User: The target is an HTH marR-type domain-containing protein: MVCFGVYSASHAFTQAYRRVLAPWKLTYPQYLVIVALGEQEPRSVKELGEELFLDSGTLSPLIRRLEARGVVSRSRSPHDERVVEVALTDDGRALRSELSVVGAEIARCTGLTEEKARMLLDVVHDLNRVMRTTDEAIAS

The starting antibody Fv, with each chain numbered sequentially, is: VH: EVQLLESGGGLVQPGGSLRLSCAASGFRVKYFLMGWVRQAPGKGLEWVSSISLSGGSTYYADSVKGRFTISRDNSKNTLYLQMNSLRAEDTAVYYCAKVGDGFFTFEFRYWGQGTLVTVSS VL: DIQMTQSPSSLSASVGDRVTITCRASQYIYSSLNWYQQKPGKAPKLLIYSAYRLRSGVPSRFSGSGSGTDFTLTISSLQPEDFATYYCQQDKSSVLTFGQGTKVEIK

The predicted pose of the binder on its target:
Amino acid sequence: MVCFGVYSASHAFTQAYRRVLAPWKLTYPQYLVIVALGEQEPRSVKELGEELFLDSGTLSPLIRRLEARGVVSRSRSPHDERVVEVALTDDGRALRSELSVVGAEIARCTGLTEEKARMLLDVVHDLNRVMRTTDEAIAS
Amino acid sequence: EVQLLESGGGLVQPGGSLRLSCAASGFRVKYFLMGWVRQAPGKGLEWVSSISLSGGSTYYADSVKGRFTISRDNSKNTLYLQMNSLRAEDTAVYYCAKVGDGFFTFEFRYWGQGTLVTVSS
Amino acid sequence: DIQMTQSPSSLSASVGDRVTITCRASQYIYSSLNWYQQKPGKAPKLLIYSAYRLRSGVPSRFSGSGSGTDFTLTISSLQPEDFATYYCQQDKSSVLTFGQGTKVEIK
């Protein structure tokens, strides 16, 4: 069953990230937000949601918790006051630098080879793209 | 801030050897897939070699296999390309490149300025 | 090895034009395709990864589409700073390959 395989693999990755991220007390989605902001900041909540495949119901509470911890800051866009932008703080950038080890640790924990990781990433990205487009069409 | 600085290019005779260096700052080379991409004058981009994030696997274009060796020195935070048995067709600007952060990313997001290697008699 | 064929090799266009560049893979690569922009004397810059995902900071006039073997880079309204050479590149295999490039010139 493909659906159960994806579901159970998602749980296995969540557990692996929970173990690897424990020293920093971060969840996987929090880690993803920090990594995305390290690539480019500031970013709107909408932009982050689109990149990370996270809806606003998941993303907004997690950003608030990162802000409360002093990792990110929120501000209104100078171009559109209705748009909230998110950026790393100085503490957030320091945390981002520490997290550079996470990818290597997950590779060790999962035992995935680079070749298998490439194959898996391609299939999952295509699936996510198609399924999220379908969800938007159905909801409209 | 991620920065990559290549060095070691120059003029060399056919059959000669050079070692290119890529000094990295803003990240630790041991944690990321990195590679070398070259561009002959007036020509397109050609991937040359990559090294996996764990350092266990190395990959080479057929045009350089057996002659070039990619490596890194984690204590110096530096990527290397040892080039042996150089040929005229190896004349190019050599770029060092790094993938993005995260678990197994493969697109080259960060590039150095390049170093020119000229192989001529 | 997976061969990447770009079309056209060069094109001339005016500011404001819609520009389309295609890239064909010799085997099925799912969405493992990246697009780079390069200006003379500069290193390449990543524009698009995973065939359709726009890198942060890249203007929204750039878009990518396609999967499998046929891919397209589109610039919806060409700007003066978009005159450059564009390369596709597959990362499906650990042996990476680039297309030969497409030079976009001012008409």

All structures and binding changes here are computational predictions, not observations.

The first trial mutates heavy-chain Phe103 to Trp and light-chain Arg53 to Gln. What happens?

Advisor: Phe103, in CDR-H3, rests against target Phe13, Ile106, Ala107 and Leu112. Arg53, in CDR-L2, touches target Phe53 and hydrogen-bonds to the Glu51 backbone. The pair is predicted to impair binding, so the starting design remains the parent sequence. No reliable pose emerges to explain why.

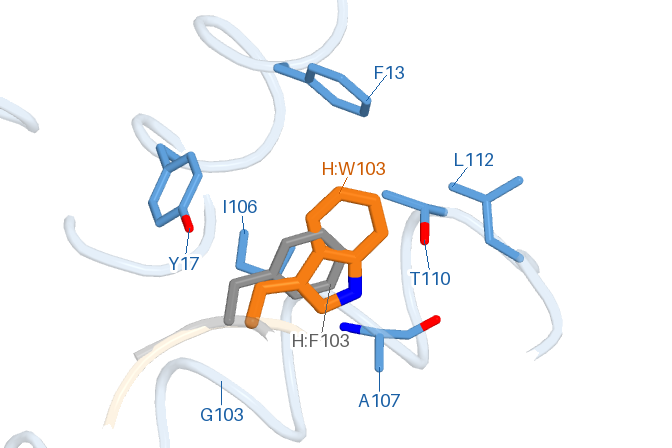
Heavy-chain Phe103 to Trp, old side chain gray and new orange, with target residues including Phe13, Ile106 and Leu112 in blue. Dashes in these pictures mark polar contacts in a single prediction; some don't hold up in repeat predictions, and the text doesn't count them.

User: What about heavy-chain Tyr59 to Ile?

Advisor: This CDR-H2 tyrosine only grazes target Glu114. Predicted affinity is essentially unchanged, and the parent sequence stays. Isoleucine finds no lasting contact, suggesting a peripheral position.

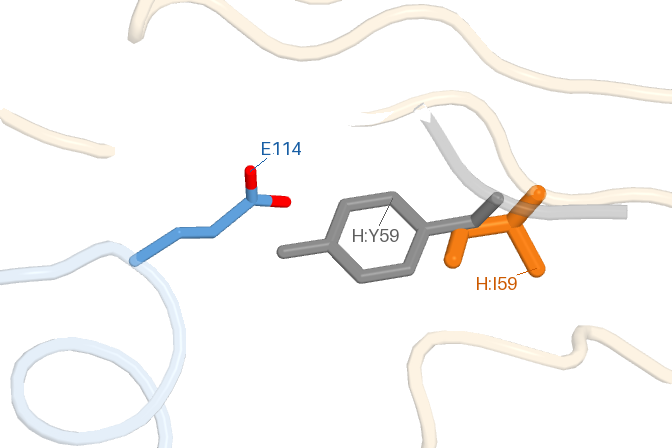
Heavy-chain Tyr59 to Ile, with target Glu114.

User: And heavy-chain Phe104 to Ile with heavy-chain Arg109 to Asp?

Advisor: In CDR-H3, Phe104 lies against target Ala107, Glu114 and Ala117, while Arg109 forms a salt bridge with target Glu39. Predicted affinity decreases sharply, and both mutations are dropped. The pose is uncertain, but aspartate may repel Glu39, and isoleucine may cover less surface than the ring.

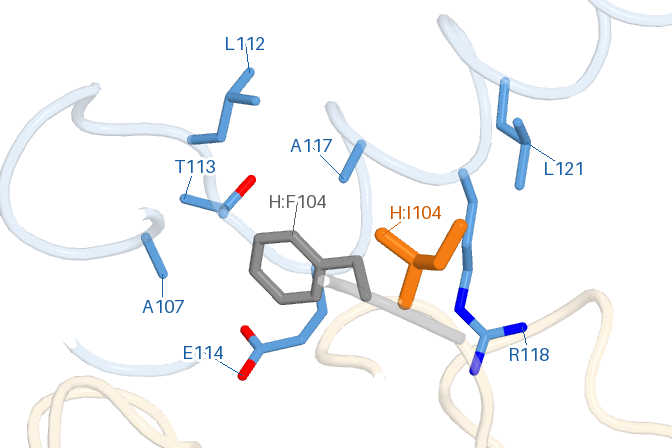
Heavy-chain Phe104 to Ile, with target Ala107, Glu114 and Ala117.

User: How do heavy-chain Asp101 to Arg and light-chain Ser32 to Leu fare?

Advisor: Asp101, in CDR-H3, pairs with the oppositely charged target Arg96, and Ser32, in CDR-L1, hydrogen-bonds to target Asp122. The variant is far less likely to bind, by the model, and is discarded. Without a dependable structure, repulsion from Arg96 and loss of the serine's hydrogen bond are only plausible explanations.

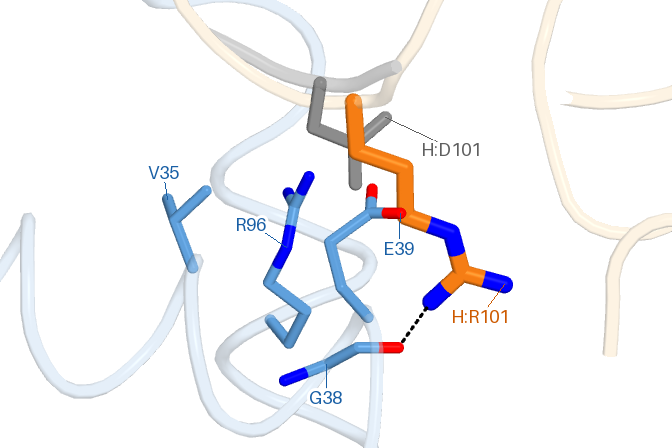
Heavy-chain Asp101 to Arg, with target Glu39 and Arg96.

User: What of Gly102 to Asp plus Arg109 to Glu, both heavy-chain mutations?

Advisor: Gly102, in CDR-H3, brushes target Tyr31 and Gly103, and Arg109 bridges to target Glu39. This is expected to be a much weaker binder and is not kept. Its pose is unresolved. Both acidic replacements of Arg109 accompany large losses, consistent with repulsion from Glu39, although neither is tested alone.

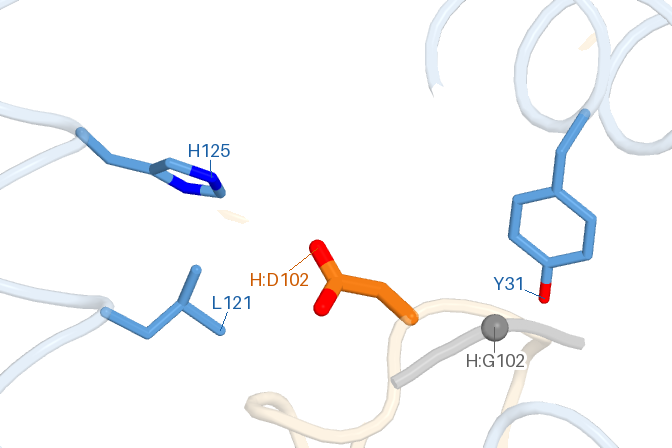
Heavy-chain Gly102 to Asp, overlaid on the parent's pose, with target Tyr31, Leu121 and His125.

User: What does heavy-chain Tyr59 to Phe do?

Advisor: Tyr59 has just its faint contact with target Glu114. The mutation is predicted to be harmless but brings no gain, so the parent sequence stands. Phenylalanine skims the same residue, suggesting the hydroxyl contributes little.

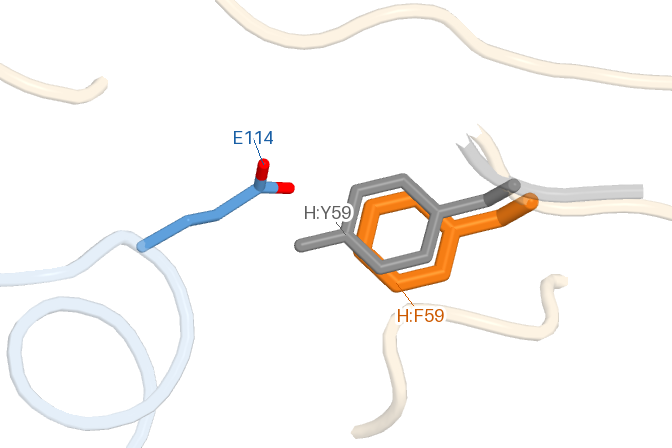
Heavy-chain Tyr59 to Phe, with target Glu114.

User: How about light-chain Ser31 to Tyr with light-chain Asp91 to Tyr?

Advisor: Ser31, in CDR-L1, hydrogen-bonds to target Asp126. Asp91, in CDR-L3, bonds through its backbone to target Arg118 but sits near the similarly charged target Asp122. Together the mutations are predicted to improve binding, and both enter the parent sequence.

Tyr31 lies along target His125, Asp126 and Arg129, Tyr91 keeps the backbone bond, and light-chain Lys92 gains a salt bridge to target Asp122. Broader packing on this helix and relief of repulsion could both contribute.

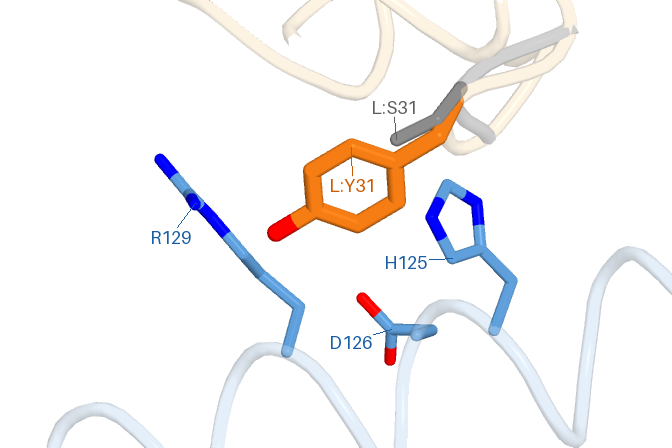
Light-chain Ser31 to Tyr, with target His125, Asp126 and Arg129.

User: What follows from heavy-chain Asp101 to Gln and light-chain Leu96 to Tyr?

Advisor: Asp101 has its salt bridge to target Arg96, while Leu96, in CDR-L3, scarcely reaches target Arg118. Predicted affinity increases, and both are carried forward.

Gln101 hydrogen-bonds to target Arg96 and the Gly38 backbone, and its own backbone bonds to target Glu39 and Arg96. Tyr96 adds a hydrogen bond to target Arg118. This network may outweigh the lost salt bridges, including those from heavy-chain Arg109 and light-chain Arg55 to Glu39, but the two mutations' effects cannot be separated.

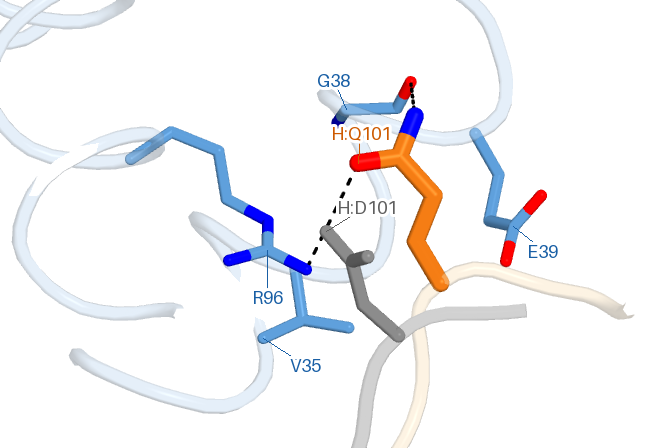
Heavy-chain Asp101 to Gln, with target Gly38, Glu39 and Arg96.

User: And heavy-chain Leu33 to Gln with heavy-chain Tyr110 to Asn?

Advisor: Leu33, in CDR-H1, lightly touches target Glu114 and Arg118. Tyr110, in CDR-H3, hydrogen-bonds to the side chain and backbone of target Glu39. The combination is predicted to be harmful and is set aside. Gln33 bonds to Glu114, but Asn110 makes no stable contact, and heavy-chain Gln101 loses much of its network. Asparagine is probably too short to stand in for tyrosine.

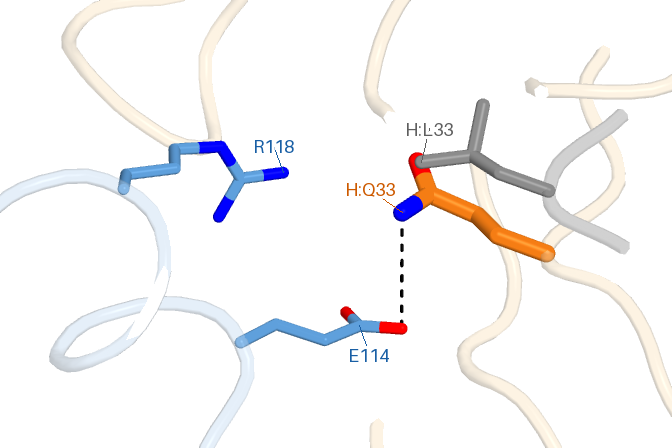
Heavy-chain Leu33 to Gln, with target Glu114 and Arg118.

User: What if the heavy-chain mutations are Leu33 to Phe and Tyr110 to Leu?

Advisor: Again, Leu33 skirts target Glu114 and Arg118, and Tyr110 bonds to target Glu39. Predicted affinity decreases, leaving the parent sequence unchanged. Phe33 settles against Glu114, but Leu110 has no persistent partner. Losing the tyrosine's hydrogen bonds could explain both trials, though position 33 also changes each time.

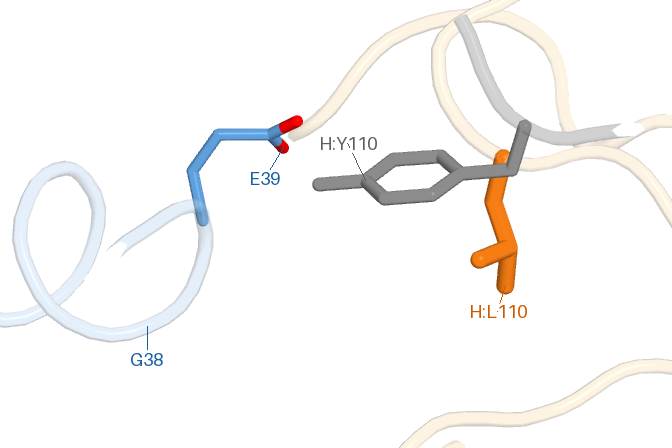
Heavy-chain Tyr110 to Leu, with target Gly38 and Glu39.

User: How does heavy-chain Arg28 to His with heavy-chain Phe103 to Leu turn out?

Advisor: Arg28, in CDR-H1, grazes target Ser100, and Phe103 now sits against target Gly103, Ile106 and Ala107. The variant is about as likely to bind, by the model, and is not adopted. His28 stays marginal, while Leu103 keeps contact with Gly103 and Ile106, so a smaller hydrophobic group seems sufficient.

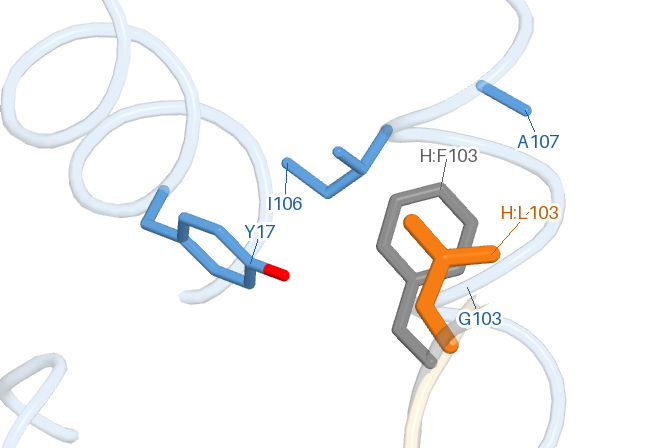
Heavy-chain Phe103 to Leu, with target Gly103, Ile106 and Ala107.

User: And heavy-chain Phe103 to His with light-chain Arg53 to Met?

Advisor: Phe103 covers that same patch, and Arg53 bonds to the backbone of target Glu51. Predicted affinity holds roughly level, so the parent sequence stays. His103 touches target Gly103 and hydrogen-bonds to its backbone, perhaps offsetting reduced packing. Met53 loses hold of the target, suggesting the arginine's bond is dispensable.

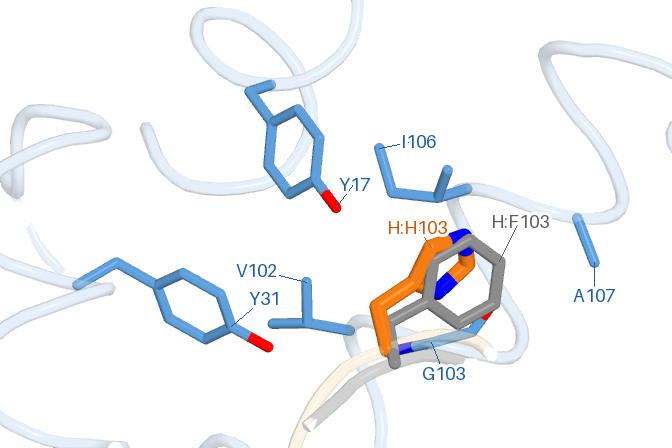
Heavy-chain Phe103 to His, with target Gly103, Ile106 and Ala107.

User: What happens with heavy-chain Gly102 to Phe?

Advisor: In this parent sequence, Gly102 makes only glancing contact with target Val35 and Glu39. The variant is expected to be a stronger binder and becomes the parent sequence. The ring nestles among target Leu32, Val35, Ala36, Glu39 and Leu52, and heavy-chain Arg109 regains its salt bridge to Glu39. This lone mutation probably works by filling a largely hydrophobic space that glycine leaves empty, one poorly suited to the earlier aspartate.

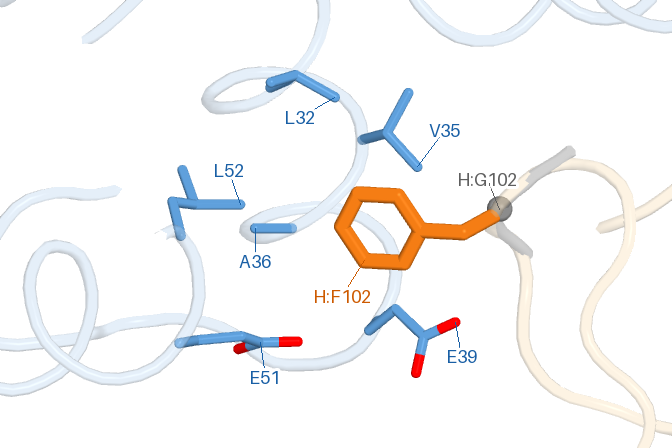
Heavy-chain Gly102 to Phe, with target Leu32, Val35, Ala36 and Leu52.

User: What about heavy-chain Ser52 to Arg with heavy-chain Phe103 to Trp?

Advisor: Ser52, in CDR-H2, just reaches target Glu114, while Phe103 contacts target Gly103, Ile106 and Ala107. These mutations are predicted to impair binding and are dropped.

Arg52 gains a salt bridge to Glu114. Trp103 bonds to the Gly103 backbone but loses Ile106, and heavy-chain Gln101 loses a hydrogen bond to target Arg96. Since both tryptophan variants fall behind while leucine and histidine are tolerated, excess bulk is a plausible cause, though never isolated.

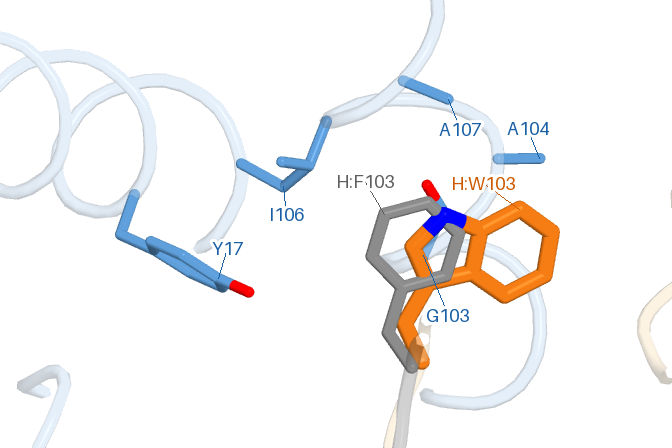
Heavy-chain Phe103 to Trp, with target Gly103, Ile106 and Ala107.

User: How do light-chain Tyr30 to Arg and light-chain Tyr96 to Glu fare?

Advisor: Tyr30, in CDR-L1, leans on target Asp122, and Tyr96 hydrogen-bonds to target Arg118. The model rates this variant less likely to bind, so neither mutation is kept. Arg30 forms salt bridges with target Asp122 and Asp126, and Glu96 with Arg118. However, Glu96 also lies near target Glu114. That repulsion, plus the cost of stripping water from charged groups, may outweigh the new pairings.

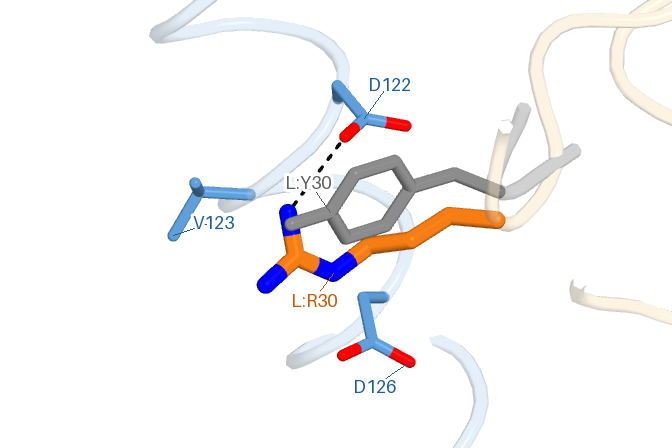
Light-chain Tyr30 to Arg, with target Asp122, Val123 and Asp126.

User: And heavy-chain Phe106 to Met?

Advisor: This CDR-H3 ring presses against target Glu114, Arg118 and Leu121. Predicted affinity decreases steeply, and the mutation is rejected. Methionine retains Glu114 and Arg118 but loses Leu121, while light-chain Tyr52 loses its contacts with target His125. A flexible side chain probably cannot brace this helix as the broad, rigid ring does.

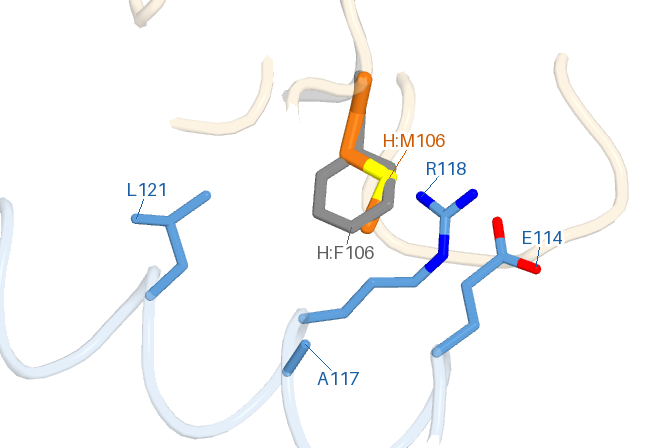
Heavy-chain Phe106 to Met, with target Glu114, Arg118 and Leu121.

User: Which design is best overall?

Advisor: It is the parent sequence carrying heavy-chain Asp101 to Gln and Gly102 to Phe, with light-chain Ser31 to Tyr, Asp91 to Tyr and Leu96 to Tyr: VH: EVQLLESGGGLVQPGGSLRLSCAASGFRVKYFLMGWVRQAPGKGLEWVSSISLSGGSTYYADSVKGRFTISRDNSKNTLYLQMNSLRAEDTAVYYCAKVGQFFFTFEFRYWGQGTLVTVSS VL: DIQMTQSPSSLSASVGDRVTITCRASQYIYYSLNWYQQKPGKAPKLLIYSAYRLRSGVPSRFSGSGSGTDFTLTISSLQPEDFATYYCQQYKSSVYTFGQGTKVEIK

It is expected to be a much stronger binder than the starting design, with moderate confidence in its modelled interface.

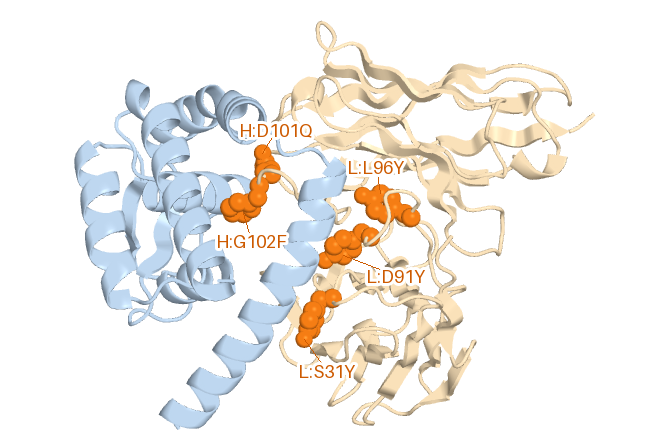
The final complex, with the target pale blue, the antibody pale orange and mutated side chains as orange spheres.

User: What does this target want from a binder?

Advisor: The predictions favor a hydrophobic CDR-H3 with polar flanks. Heavy-chain Phe102 against target Leu32, Val35 and Leu52, and heavy-chain Phe106 against target Leu121, have the clearest support, each from a single mutation. Heavy-chain position 103 accepts Phe, Leu or His.

Paired mutations give more tentative support to heavy-chain Phe104, and to heavy-chain Gln101, Arg109 and Tyr110 as hydrogen-bond and charge partners around target Glu39. They also favor light-chain tyrosines at 30, 31, 91 and 96, along the target helix bearing Arg118 and Arg129.

The predictions argue against methionine at heavy-chain 106 and, less certainly, against an acid at heavy-chain 102 or 109, arginine at 101, tryptophan at 103 or removing Tyr110. An added salt bridge is no guarantee of better predicted binding, especially where opposite target charges sit together, as Glu114 and Arg118 do.